# Reshaping a nanobody's interface with a DUF695 protein

The target is a DUF695 domain-containing protein from Actinomycetes, and the sequence used may be just one domain of it. Its site combined a helical face, neighbouring loops and a patch of strands. The binder was a 125-residue nanobody with binding loops CDR1, CDR2 and CDR3, numbered sequentially along its chain. All structures and binding effects here are computed predictions, not experimental findings.

Target sequence: MGYDIHIQTHDGKPADGDENYFRFARTAMPRTLDAMNNFGMLVELPVPSYPELSAYGLTRQDFQPGTQPDQATATRIAEYRAAYLAVKDASETEPKGIPAYKLRYNDGFLVTVAEITAALTTYEAHPHVDIAEMPIGDPTWRHWITFLRRAKEHGGLRTY

Starting nanobody: QVQLVESGGGSVQAGGSLRLSCAASGSNDDIDKMGWFRQAPGKEREGVAALFLIMGYEYYANSVKGRFTVSLDNAKNTVYLQMNSLKPEDTALYYCAAKPGPGGLGLFTDEGAYWGQGTQVTVSA

Each variant was built on, and compared with, the best design up to that point, called the working design. Substitutions always refer to the binder.

## The helical face and the CDR3 tip

The first variant was I54L/P102I. In CDR2, I54 lay against target R60, Y80 and Y84, while P102 in CDR3 grazed target L53 and R60. The change did not appreciably alter predicted affinity. L54 shifted to target L53 and F63, keeping its backbone hydrogen bond to target R81, and I102 met target L53. One set of hydrophobic contacts seemingly replaced another.

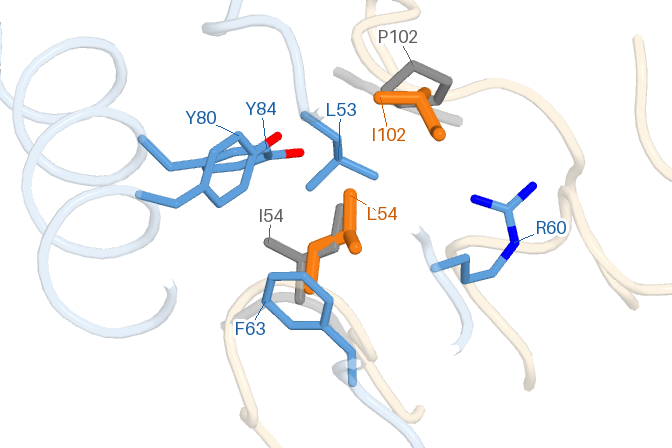
I54L/P102I near target L53, R60, F63, Y80 and Y84, with old side chains gray, new ones orange and target residues blue. These views use one predicted model apiece and draw its polar contacts as dashes; only those that persist from model to model count as bonds in the text.

L105P replaced a CDR3 leucine that only brushed target D107. Modelled binding held. The proline was just as loosely engaged, near target V47, so little was apparently at stake.

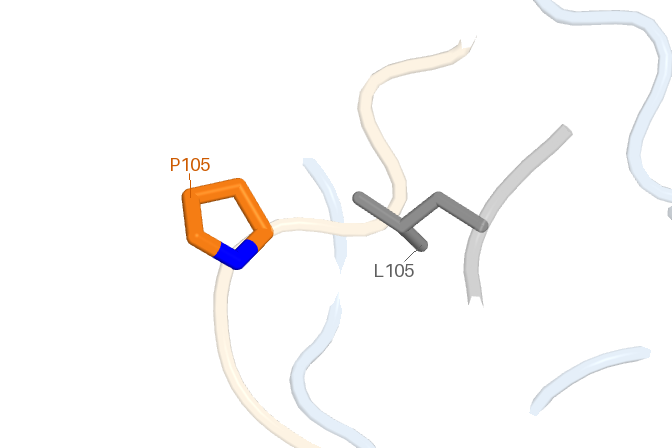
L105P, with the old binder overlaid on the new pose and no target residue close enough to draw.

L105V put a smaller, branched residue at the same position. Predicted recognition of the target was intact. Valine rested on target Y105 and binder G103 gained a backbone hydrogen bond to target Y84, but polar contacts lost elsewhere may have offset this.

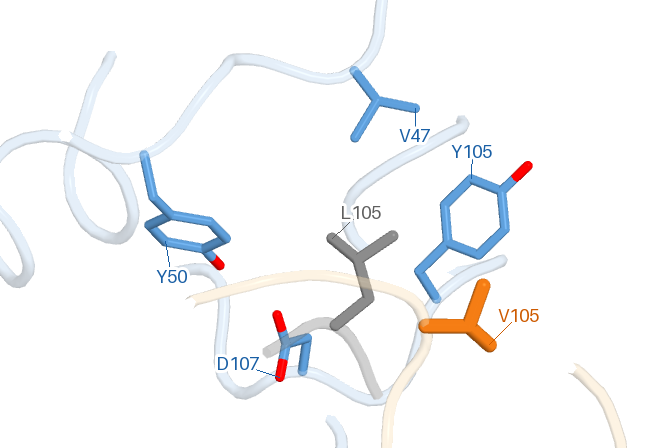
L105V near target V47, Y50, Y105 and D107.

I54Y placed an aromatic ring where isoleucine had met target R60, Y80 and Y84. This variant's computed affinity stayed level with the working design. Tyrosine lay on target F63 and retained the backbone bond to target R81, suggesting room for different bulky side chains.

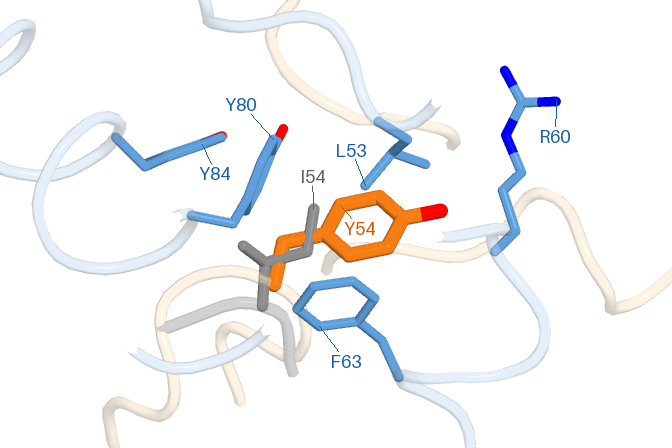
I54Y among target L53, R60, F63, Y80 and Y84.

## The loop around target D107 and the CDR2 turn

In M55E/G106T, the original methionine covered target Y84 and L85, and the glycine backbone hydrogen-bonded to target D107. The pair left predicted affinity about unchanged. E55 kept the packing and formed a salt bridge with target K88, but also approached the like charge of target D107, so attraction and repulsion may have cancelled. T106 hydrogen-bonded to target N106.

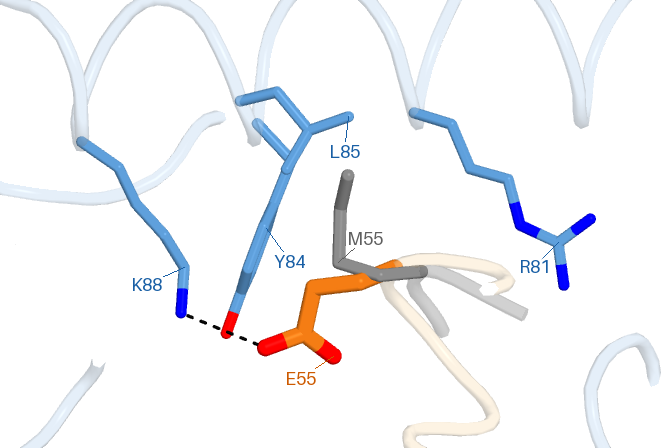
M55E beside target R81, Y84, L85 and K88.

G104L/L107F enlarged two peripheral CDR3 residues: G104 skimmed target Y50 and D107, and L107 skimmed target N106. Binding was predicted to hold. L104 reached target V47 while F107 remained marginal, and the loss of binder K33's salt bridge to target D107 perhaps balanced any gain.

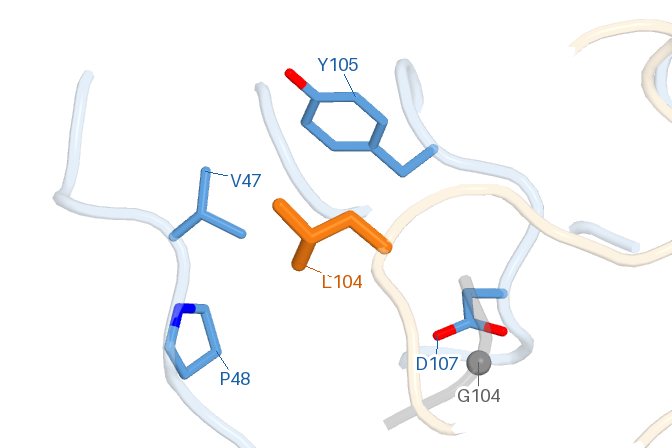
G104L near target V47, P48, Y105 and D107, with the old binder overlaid on the new pose.

G56V/G106Q replaced one glycine at the edge of target R81 and the one bonded to target D107. Modelled recognition was poorer. Neither new side chain engaged the target firmly, and position 106 lost its hydrogen bond. Glycine permits backbone shapes that other residues resist, so loop strain was possible, but neither substitution could be blamed individually.

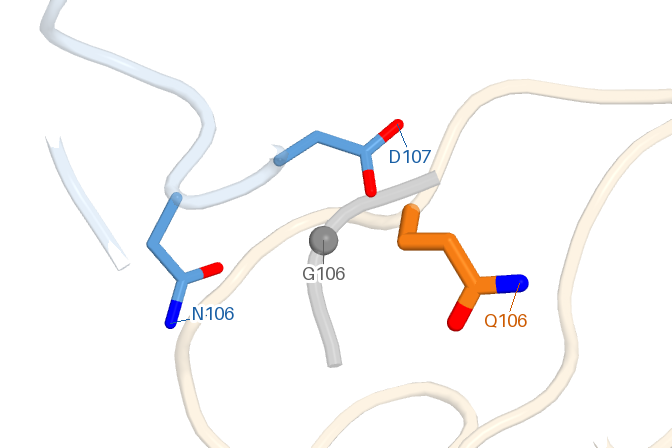
G106Q near target N106 and D107.

G56D changed only the glycine bordering target R81. Predicted affinity rose above that of the working design, and this variant took its place. Aspartate still made only glancing contact with target R81, while binder L53 gained packing on target R60 and binder P102 on target L53. A negative charge near arginine may have helped, but no salt bridge appeared and the contacts did not clearly explain the gain.

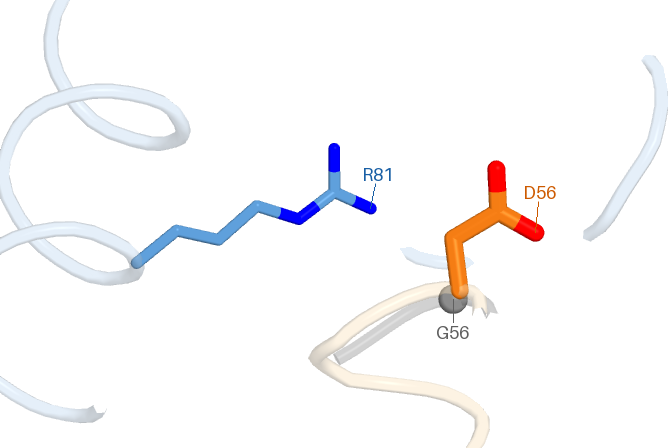
G56D beside target R81.

## The strand patch and neighbouring helices

Y59W, made with D56 now in place, enlarged a CDR2 tyrosine that hydrogen-bonded to target H6 and lay against target H6 and Y160. The substitution had little effect on computed affinity. Tryptophan kept the hydrogen bond and packed on target D4 and Y160, apparently doing much the same job.

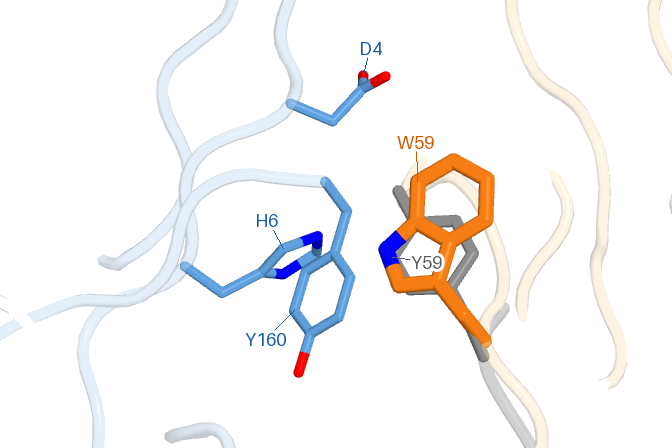
Y59W against target D4, H6 and Y160.

I54Y/Y59N altered that same tyrosine along with I54, which now touched target F63 and Y80. Predicted binding held, although the pose shifted. N59 had no lasting target contact, whereas Y54 spread across target L53, R60, F63 and Y80. Gains on the helical face may have compensated for losses on the strands.

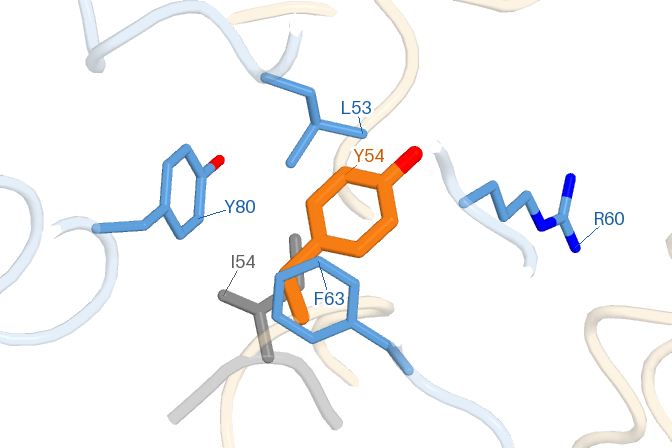
I54Y among target L53, R60, F63 and Y80.

In M55I/Y57F, the original M55 contacted target R81, Y84 and L85, and Y57, also in CDR2, rested on target P14. Recognition was predicted to remain intact. I55 kept target Y84 and L85 but no longer packed on R81, while F57 added target Y160. These small changes may have evened out.

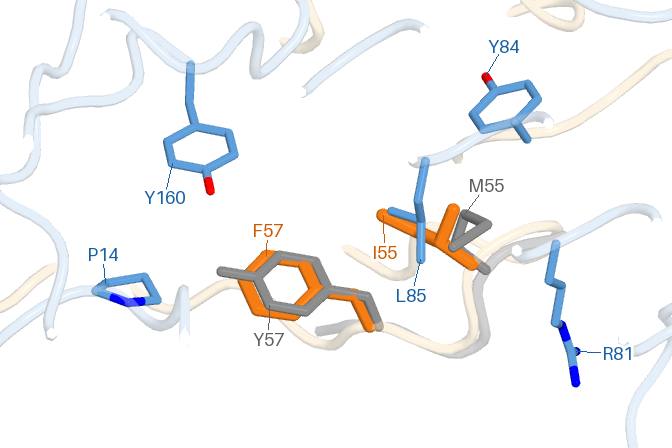
M55I/Y57F near target P14, R81, Y84, L85 and Y160.

## Around target Y105 and Y84

L105R introduced a positive charge where leucine brushed target D107. The variant's expected affinity stayed level with the working design. Arginine lay against target Y105 and hydrogen-bonded to it, but formed no salt bridge with target D107. Such an apparently exposed bond may have gained little over bonding with water.

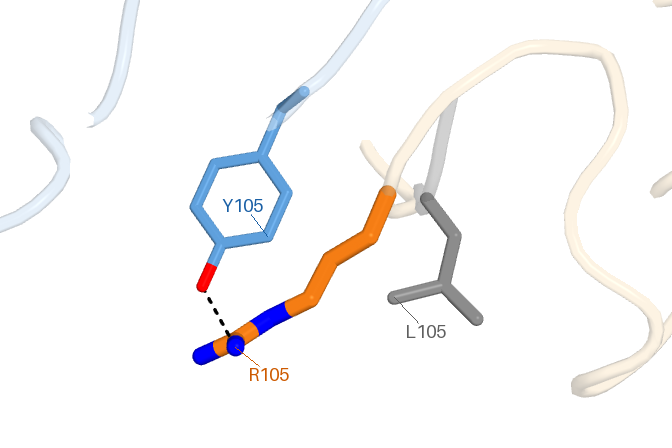
L105R beside target Y105.

M55D put a short acid in place of the methionine spanning target R81, Y84 and L85. It decreased predicted affinity. Aspartate formed a salt bridge with target K88, yet of the earlier packing only target Y84 remained. Glutamate and isoleucine, both tolerated in paired variants, had also covered target L85, so nonpolar reach probably mattered more than the charge pair.

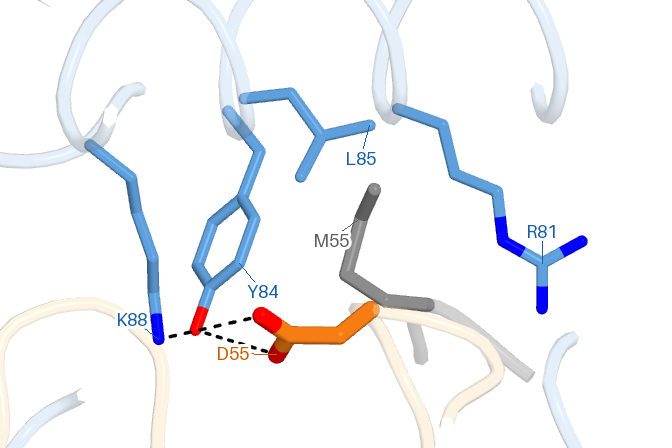
M55D near target R81, Y84, L85 and K88.

P102A/G103T changed a proline now nestled against target L53, Y80 and Y84, and a glycine at the fringe of target Y50. Modelled binding worsened. Both replacements merely grazed target Y50. Alanine was plausibly too small to fill the space, though threonine may also have constrained the loop.

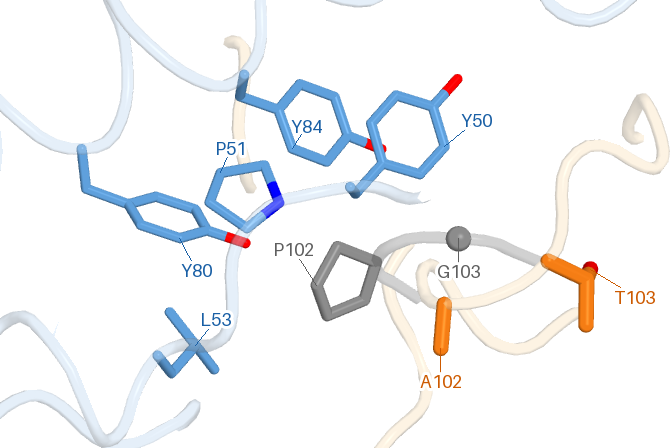
P102A/G103T near target Y50, P51, L53, Y80 and Y84.

## CDR1 and CDR3 along the helical face

D32Y/Y57F replaced a CDR1 aspartate that scarcely met target R60 and Y84, together with the tyrosine on target P14. Predicted recognition was better, and this became the working design. Y32 packed on target L53 and R60 and hydrogen-bonded to the backbone of R60, while F57 again added target Y160. Since Y57F had brought no gain alongside M55I, the new ring at 32 was the likelier contributor, though it was never tested alone.

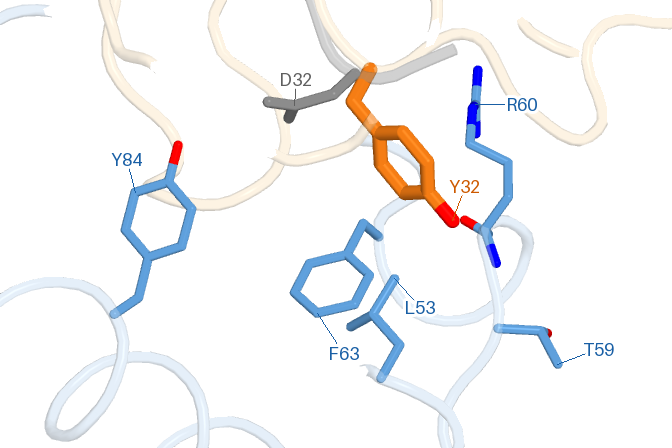
D32Y near target L53, T59, R60, F63 and Y84.

P102I/L105P revisited two earlier substitutions in this new setting. P102 now touched target L53 and made a backbone hydrogen bond to target Y84, while L105 lay on target G108 and Y160 and made a backbone bond to target D107. Computed affinity rose above that of the working design, and both substitutions were kept. I102 packed on target Y50 and Y84, P105 stayed on target G108 and Y160, and binder G103 hydrogen-bonded to target Y84. Neither substitution had brought a gain earlier, so the benefit probably depended on their pairing or on the repositioned CDR3.

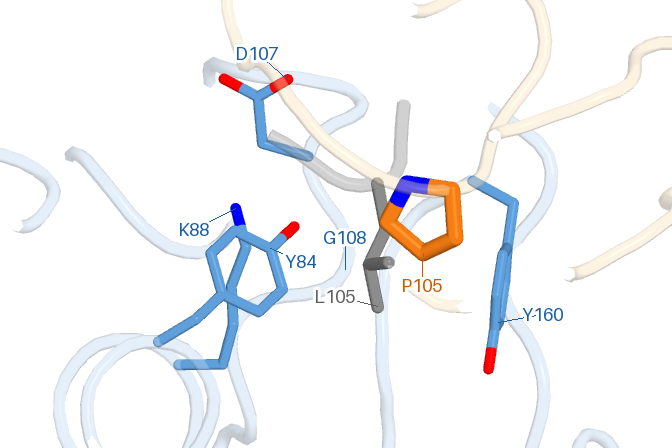
L105P near target Y84, K88, D107, G108 and Y160.

## The whole interface

The best design carried D32Y/G56D/Y57F/P102I/L105P. It was predicted to bind far better than the starting nanobody, with a confidently modelled interface.

Final nanobody: QVQLVESGGGSVQAGGSLRLSCAASGSNDDIYKMGWFRQAPGKEREGVAALFLIMDFEYYANSVKGRFTVSLDNAKNTVYLQMNSLKPEDTALYYCAAKPGIGGPGLFTDEGAYWGQGTQVTVSA

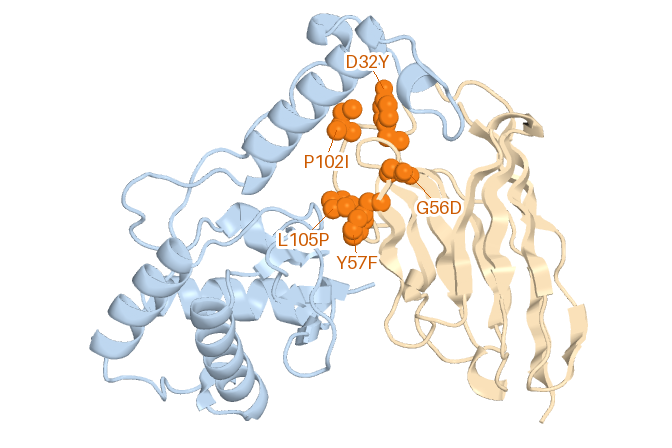
The final complex, with the target pale blue, the binder pale orange and side chains that differ from the start as orange spheres.

The predictions favor broad nonpolar coverage of the target's helical face. In the binder, that means tyrosine at 32 against target L53 and R60, a bulky hydrophobic residue at 54 near target F63 and Y80, and enough length at 55 to cover target Y84 and L85. Aspartate is favored at 56, for uncertain reasons.

Aromatics at binder 57 and 59 suit target P14, H6 and Y160, although the ring at 59 was dispensable alongside I54Y. In CDR3, the models favor isoleucine at 102 paired with proline at 105, flanking glycines whose backbones bond to target Y50, Y84 and D107. Binder framework residues F37 and W115 cover target M1, though they were never varied.

The predictions argue against giving up packing at 55 for a salt bridge, shrinking 102 while enlarging 103, and combining valine at 56 with glutamine at 106.